A leucine on a helix of the target lies in the middle of this binding site, approached by two binder helices at once. The target is the transcriptional regulator MraZ from Chloroflexota, and the binder is a 69-residue minibinder. The structures and effects on binding described here are a model's plausible guesses, not measurements.

Target sequence: MFVGEYAHSIDSKGRLTVPAKFRQDFEAGLVMTAGLDHCLWIFTREGWERFAGKLGSLPSGKADARTLTRFFFSQASDSVPDRQGRVLVPENLRQLASLDGDAIIVGVNDRLEVWEPKAWGAFKSEQQANLTTIAEELGDFGI

Starting binder: SRTARETGEILAEIAEYPLSPKNRRILAELQQIHTVFVADKDTTREQLELLLRVTKALRARVRAEAAAQ

The predicted pose of the binder on its target:
């Protein structure tokens, strides 16, 4: 289970360092792909197999299921971190997530997410605003 | 934290109810907010407490709807 928020950066060669806390989990390799919110998702190889299995169980006749499968698989990159725990982030993924320097790595249970810092800040603020909106909508059932 | 753990438990309970499309979307939004608040080391106690209260409000709504059948 991955948890927490870690400030990192993309180096001049396009490499991202896996947080030291999680390096052992990724020693056998990782899969990196686009996330749904203009971020990157990083799985262990085992975590990717579970996620891919869930995608493969979606009804293939539904356009949304095909779109999701194409989105994740076409952008997936399989690699192994180097001895310093660094992994190359492909240029297309760096552009997609606007990653060219500072980055925030977030543990999200069975994956890591990689965010541009302003985008992460905006996403967190959006969650707070969404919570306030829901609170107003549910006012009949509590405080 | 204890508040975050309680919220997670209640979200799991709500998921066991038959949910309208509206309530299912609200549940999904609260689950995402919970994930983000737990991950963010700057999340305040006030934010966690609000999330818990709103989550309890959704549980109350789905319980009331289930009772009305």
């Amino acid at each position: 289970m991955f948890v927490g928020e870690y400030a990192h950066s993309i180096d001049s060669k396009g490499r991202l360092t896996v947080p030291a806390k999680f390096r052992q989990d990724f020693e056998a390799g990782l899969v990196m792909t686009a996330g749904l919110d203009h971020c990157l998702w990083i799985f262990t190889r085992e975590g990717w197999e579970r996620f891919a299995g869930k995608l493969g169980s979606l009804p293939s006749g539904k356009a949304d299921a095909r779109t999701l499968t194409r989105f994740f698989f076409s952008q997936a990159s399989d690699s192994v971190p180097d001895r310093q725990g660094r992994v190359l982030v492909p240029e297309n993924l760096r552009q997609l997530a606007s990653l060219d320097g500072d980055a925030i790595i977030v543990g999200v249970n069975d994956r890591l997410e990689v965010w541009e810092p302003k985008a992460w800040g905006a996403f967190k603020s959006e969650q707070q605003a969404n919570l306030t909106t829901i609170a107003e909508e549910l006012g009949d059932f509590g405080i | 934290s204890r508040t975050a753990r309680e919220t997670g438990e209640i979200l799991a309970e709500i998921a066991e109810y038959p949910l309208s499309p509206k309530n299912r979307r609200i549940l999904a939004e609260l689950q995402q907010i919970h994930t983000v608040f737990v991950a963010d080391k700057d999340t305040t106690r006030e934010q966690l407490e609000l999330l818990l209260r709103v989550t309890k409000a959704l549980r109350a709504r789905v319980r009331a709807e289930a009772a009305a059948q």

That leucine, Leu131, meets binder Ile33 and Phe37 from helix 2, and Leu50, Leu51 and Val54 from helix 3. The loop joining those helices passes target Glu5 and Lys124. Each round makes swaps in the baseline, the best design so far, which is initially the starting binder.

## Round 1: A39Y/A60L

The A39Y/A60L variant is predicted to bind less avidly than the baseline. Binder Ala39, on helix 2, only grazes the target around Gly4 and Val106. Tyrosine reaches target Val3, Val108 and Asn109, while binder Thr35 loses its contact with Val108. On helix 3, the new Leu60 finds target Phe141. Added contacts evidently need not add up to a better fit.

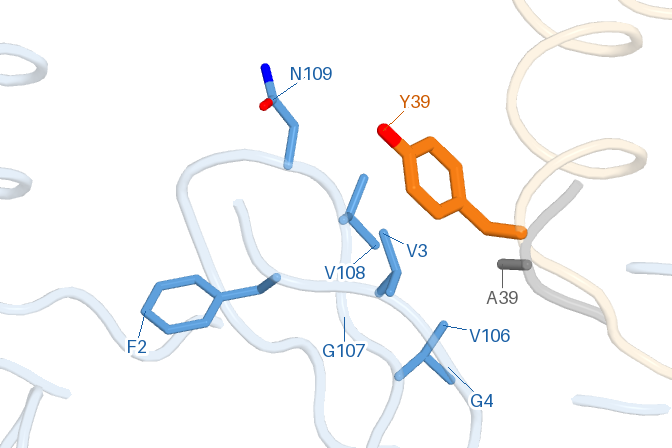
A39Y near target Val3, Val108 and Asn109, with the old side chain gray, the new one orange and target residues blue. In every panel, a dashed line is a polar contact in that particular model; the text counts only contacts that most of the models share.

## Round 2: L30Y/I33Y

The L30Y/I33Y swaps greatly reduce predicted affinity. In the baseline, binder Leu30 rests on target Ile134, and binder Ile33 on target Gln127, Asn130 and Leu131. The variant cannot be placed reliably, perhaps because two large rings do not fit where helix 2 meets the target.

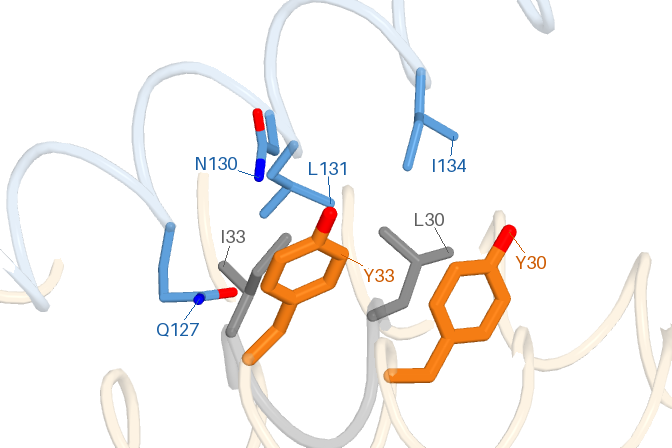
L30Y/I33Y with target Gln127, Asn130, Leu131 and Ile134.

## Round 3: I33Y/V36A

Predicted binding after I33Y/V36A is sharply reduced. Binder Val36 normally nestles among target Trp120, Phe123, Lys124 and Gln127, a helical turn from binder Ile33. Enlarging one side chain while shrinking the other may spoil the match in shape, but there is no trustworthy bound structure to inspect.

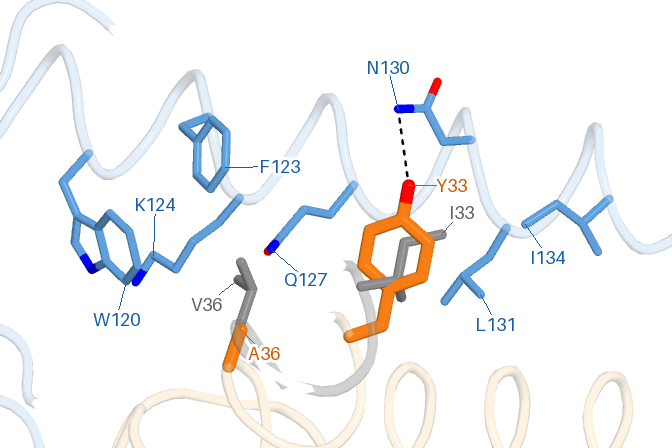
I33Y/V36A with target Trp120, Phe123, Gln127 and Leu131.

## Round 4: I33T/A60G

Under I33T/A60G, computed affinity moves downward. Binder Thr33 hydrogen-bonds to target Gln127 but lacks isoleucine's contacts with Asn130 and Leu131, probably a poor trade for hydrophobic packing. Binder position 60 has no lasting target contact either way, though glycine could destabilize helix 3.

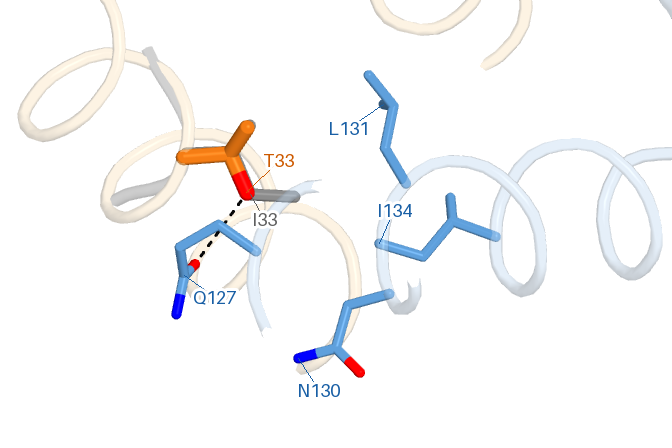
I33T with target Gln127, Asn130 and Leu131.

## Round 5: Q32Y/L58V

When it comes to Q32Y/L58V, modelled binding gets much worse. Binder residue 32, on helix 2, stays against target Phe123 but switches its hydrogen bond from target Gln127 to Asp37. On helix 3, Val58 still reaches target Leu138, but binder Ala57 no longer does, and binder Arg61 loses its hydrogen bond to the target's Glu137 backbone. Either swap could be responsible.

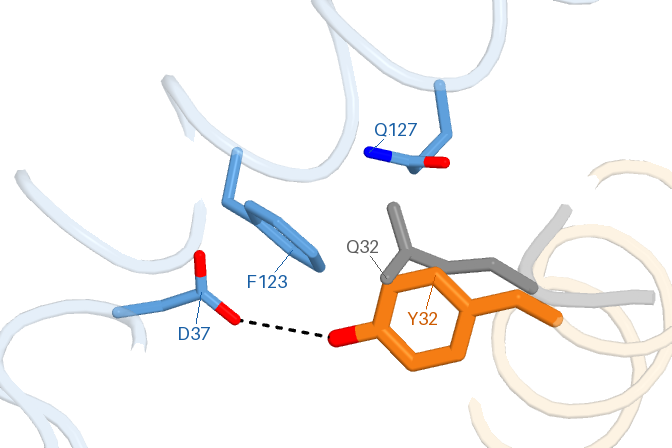
Q32Y with target Asp37, Phe123 and Gln127.

## Round 6: L30V/D40R

L30V/D40R appears to impair predicted binding severely. Asp40, in the binder's loop, forms a salt bridge with target Lys124; arginine replaces that pairing with contact between two positive side chains. The shorter binder Val30 still touches target Ile134, and binder Lys41 gains contact with target Glu5. Charge repulsion and looser packing may both contribute.

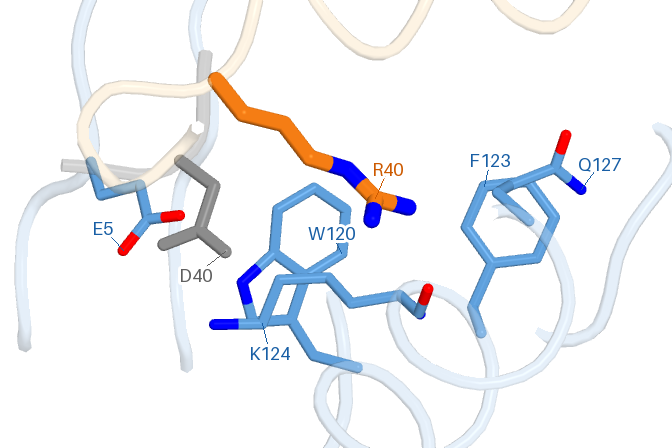
D40R with target Glu5 and Lys124.

## Round 7: L30P/K41E

The L30P/K41E variant is expected to bind far less avidly than the baseline, and no dependable bound arrangement emerges. Proline lacks a backbone amide hydrogen and probably disrupts helix 2 where it meets target Ile134. Binder Glu41 could also put a negative charge near target Glu5, which the original lysine brushes.

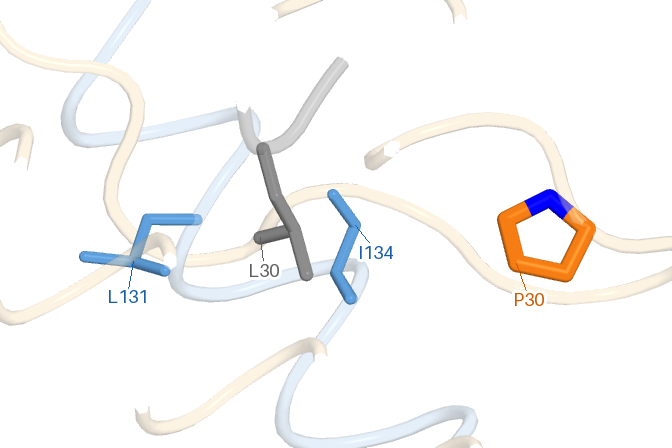
L30P, overlaid on the baseline's pose, with target Leu131 and Ile134.

## Round 8: D40E/A57T

The D40E/A57T swaps reduce predicted affinity. Binder Glu40 preserves the salt bridge to target Lys124. On helix 3, Thr57 keeps alanine's contact with target Leu138 but not with Phe141, and binder Arg61 loses its bond to the target backbone. These changes do not reveal which swap is costly.

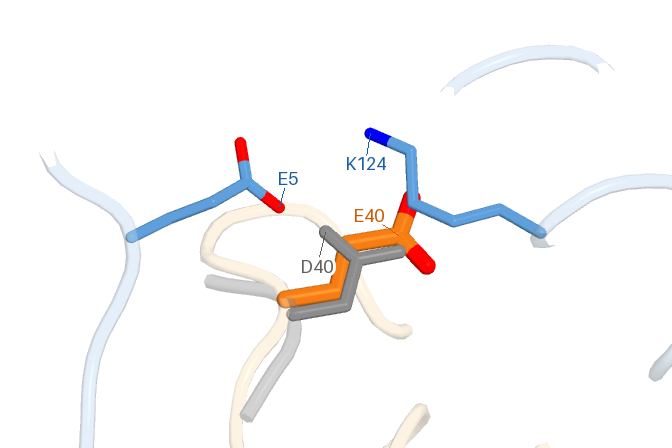
D40E with target Glu5 and Lys124.

## Round 9: Q32L/R61H

Binding after Q32L/R61H is computed to be weaker. Binder Leu32 lies against target Phe123 and Gln127, but its side chain cannot hydrogen-bond. Binder His61 gives up arginine's contacts with target Glu137 and Leu138, and binder Ala57 also leaves Leu138. A loosened grip by helix 3 is one plausible cause.

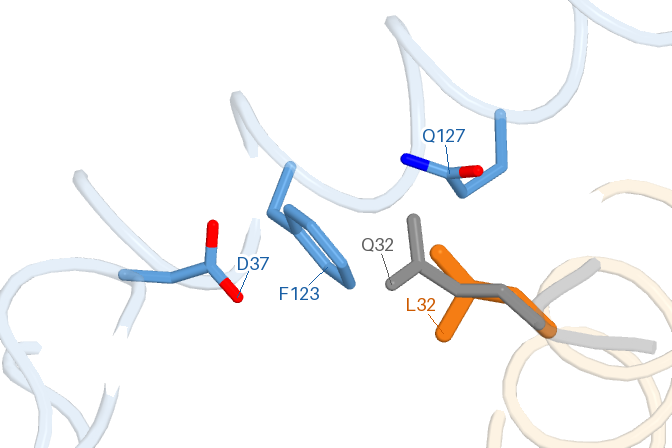
Q32L with target Phe123 and Gln127.

## Round 10: V36A/Q47S

Under V36A/Q47S, predicted affinity moves steeply downward. Ser47, on binder helix 3, retains the hydrogen bond to target Gln128, whereas binder Ala36 loses target Trp120 and Lys124. Gains elsewhere, including a salt bridge from binder Arg53 to target Asp140, do not compensate. Valine's missing bulk is the likelier explanation, consistent with round 3.

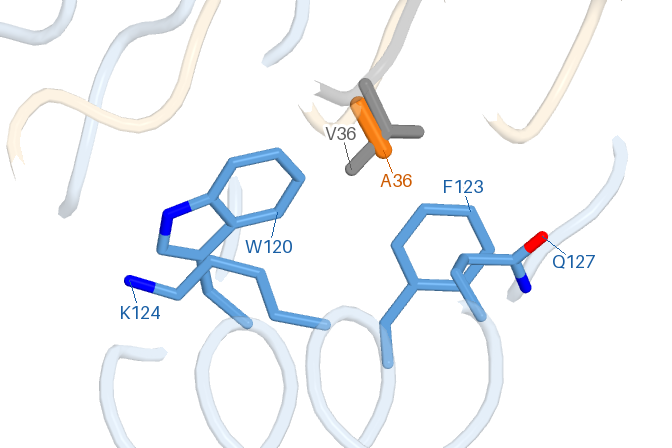
V36A with target Trp120, Phe123, Lys124 and Gln127.

## Round 11: A39E/A57Y

With A39E/A57Y, modelled binding gets much worse. Binder Glu39 presses against target Val106 and Val108, a greasy setting for a carboxylate. Binder Tyr57 only skims target Leu138 and Ile143, suggesting that its ring fits poorly, and binder Arg61 again loses its bond to the target backbone.

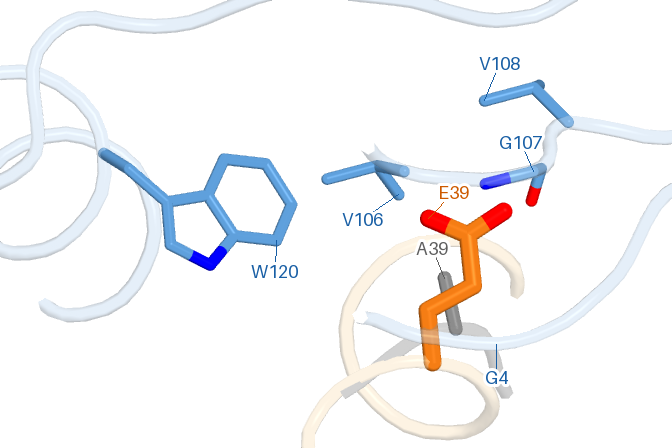
A39E with target Val106 and Val108.

## Round 12: Q32T/R59L

Q32T/R59L appears to leave predicted binding about unchanged. Binder Thr32 makes only glancing contact with target Phe123 and Gln127, while binder position 59 has no persistent contact before or after. Glutamine's packing and hydrogen bond therefore seem dispensable. The starting binder remains the baseline.

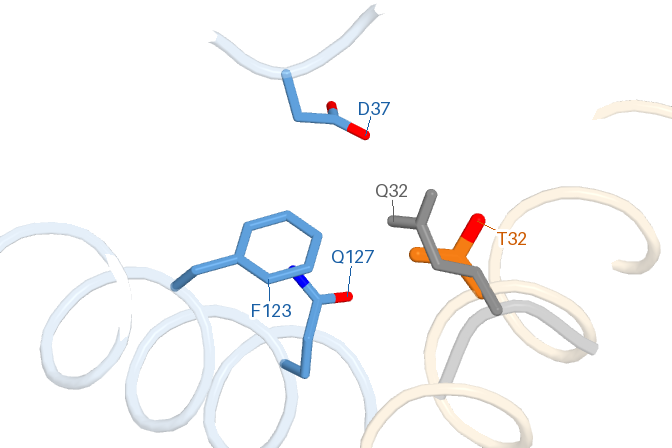
Q32T with target Phe123 and Gln127.

## Round 13: D40E/R61V

The D40E/R61V variant is predicted to bind less avidly than the baseline. Binder Glu40 again pairs with target Lys124. Binder Val61 touches target Phe141 in place of Glu137 and Leu138, and binder Ala57 picks up target Ile143. Losing arginine's reach may hurt, but D40E, shared with round 8, is also a suspect.

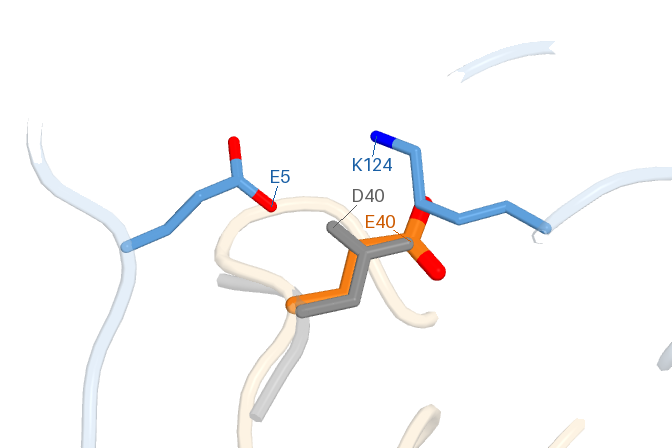
D40E beside target Glu5 and Lys124.

## Round 14: A39W/A57F

The A39W/A57F swaps greatly reduce computed affinity. Binder Trp39 meets target Val108, and binder Phe57 meets target Leu138 and Gly139. Meanwhile, binder Thr35 and Val54 lose target Val108 and Ile134, respectively, and binder Arg61 moves its hydrogen bond to the Leu138 backbone. Rings in place of small alanines may wedge the surfaces apart.

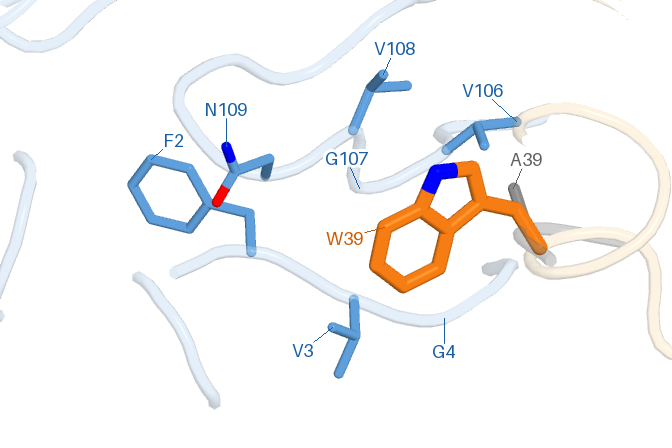
A39W with target Val106, Gly107 and Val108.

## Round 15: D40S/A57I

Predicted binding after D40S/A57I is improved, and both swaps enter the baseline. Binder Ser40 sits lightly on the target and removes a negative charge near target Glu5. Binder Asp42 takes over the salt bridge to target Lys124, while binder Lys41 settles against Glu5. The loop thus seems to shed a repulsion without sacrificing an attraction.

Binder Ile57 offers target Leu138 a larger aliphatic partner, although it loses Phe141. The contact of binder Val54 with target Ile134 also goes, as does the bond from binder Arg61 to target Glu137, so neither seems essential. The gain cannot be assigned to one swap.

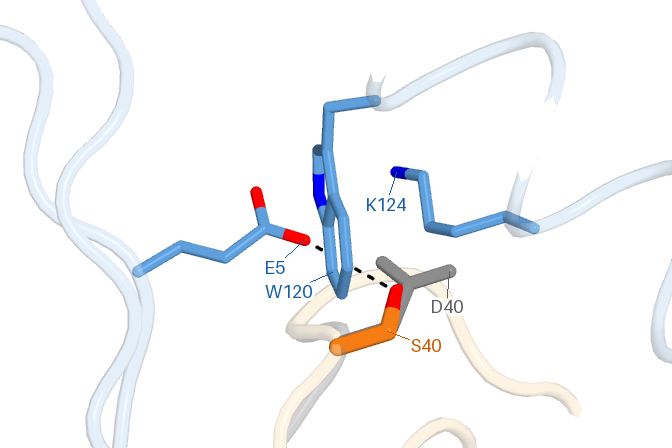
D40S with target Glu5, Trp120 and Lys124.

## Round 16: L30Y/F37L

Under L30Y/F37L, expected affinity moves downward from the new baseline. Binder Tyr30 keeps contact with target Ile134, but binder Leu37 scarcely reaches target Leu131. Binder Lys22 and Arg25, which engage target Glu137 in the baseline, let go, and binder Gln32 loses its hydrogen bond. Despite some new packing elsewhere, helix 2 seems less well seated.

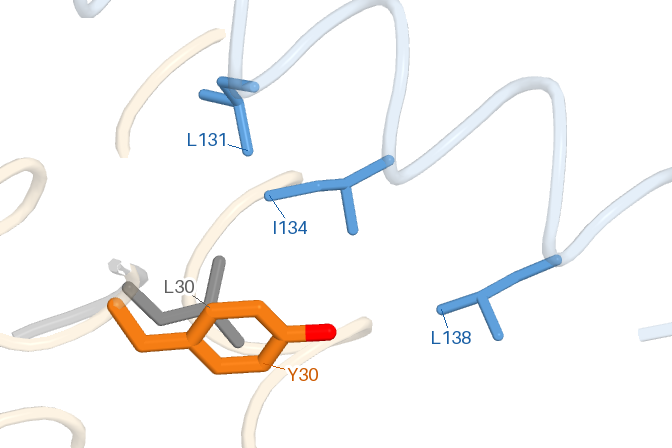
L30Y with target Leu131, Ile134 and Leu138.

## Round 17: Q32R/T35E

When it comes to Q32R/T35E, predicted binding gets better, and both swaps are kept. Binder Arg32 stays on target Phe123 and trades the hydrogen bond to Gln127 for salt bridges with target Asp37 and Glu113. Binder Glu35 rests against target Val108, which threonine only brushes in the baseline, and pairs with target Arg111.

Each newcomer also lies near a like charge on the target: Arg32 near Arg111, and Glu35 near Glu113. The attractions presumably prevail, though neither swap is tested alone.

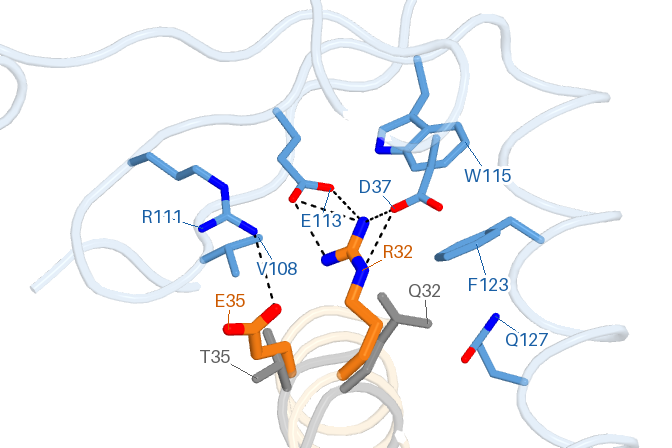
Q32R/T35E with target Asp37, Val108, Arg111, Glu113 and Phe123.

## Round 18: D42E/L51Y

D42E/L51Y appears to impair modelled binding, so the baseline stands. Binder Glu42 maintains the salt bridge to target Lys124, but binder Tyr51 hardly touches target Leu131, where leucine packs. Poorer cover of that hydrophobic side chain may explain the decline, even though binder Phe37 gains contact with target Gln128.

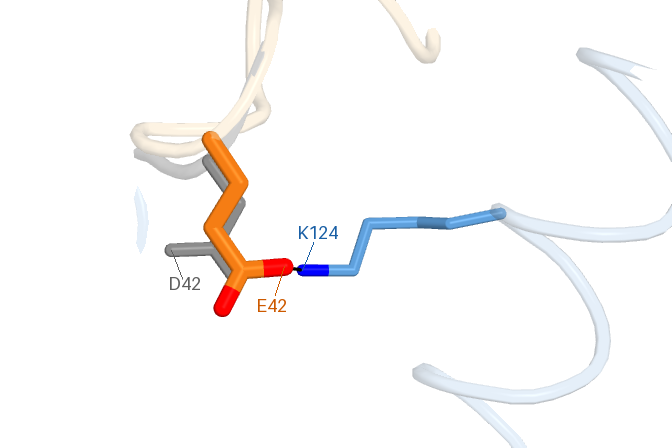
D42E with target Lys124.

## What the target wants

The best design is that of round 17, carrying Q32R/T35E/D40S/A57I. It is predicted to bind far better than the start, with a confidently modelled interface.

Final binder: SRTARETGEILAEIAEYPLSPKNRRILAELQRIHEVFVASKDTTREQLELLLRVTKILRARVRAEAAAQ

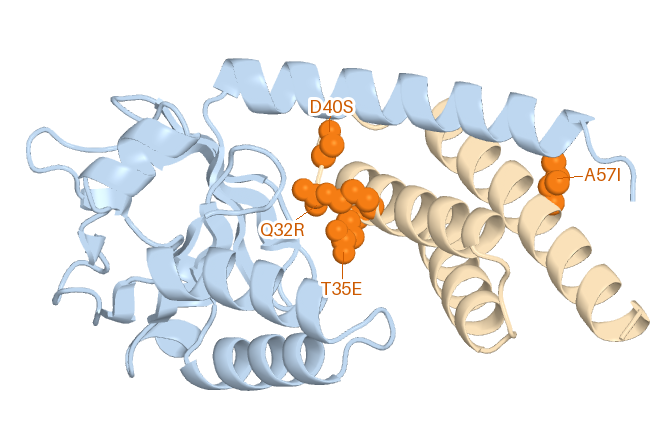
The final complex, with the target pale blue, the binder pale orange and side chains that differ from the start as orange spheres.

The predictions favor a closely fitted hydrophobic core. Binder Ile33, Phe37, Leu50, Leu51 and Val54 surround target Leu131, flanked by binder Val36 against target Trp120 and Phe123, and binder Leu30 against target Ile134. At target Leu138, they favor an aliphatic residue at binder position 57 and the long arginine at 61.

Around that core they favor matched charges: binder Arg32 and Glu35 facing target Asp37, Glu113 and Arg111, and binder Lys22 and Arg25 facing target Glu137. In the binder's loop, a small neutral residue at 40 goes well with Asp42 pairing with target Lys124.

Because the swaps come in pairs, warnings about single positions are inferences. The predictions disfavor binders with tyrosine at 30, 33 or 51, aromatic rings at 57, or a large side chain in place of Ala39. They also argue against valine or proline at 30, arginine or glutamate at 40, and smaller side chains at 33, 36, 37 or 61.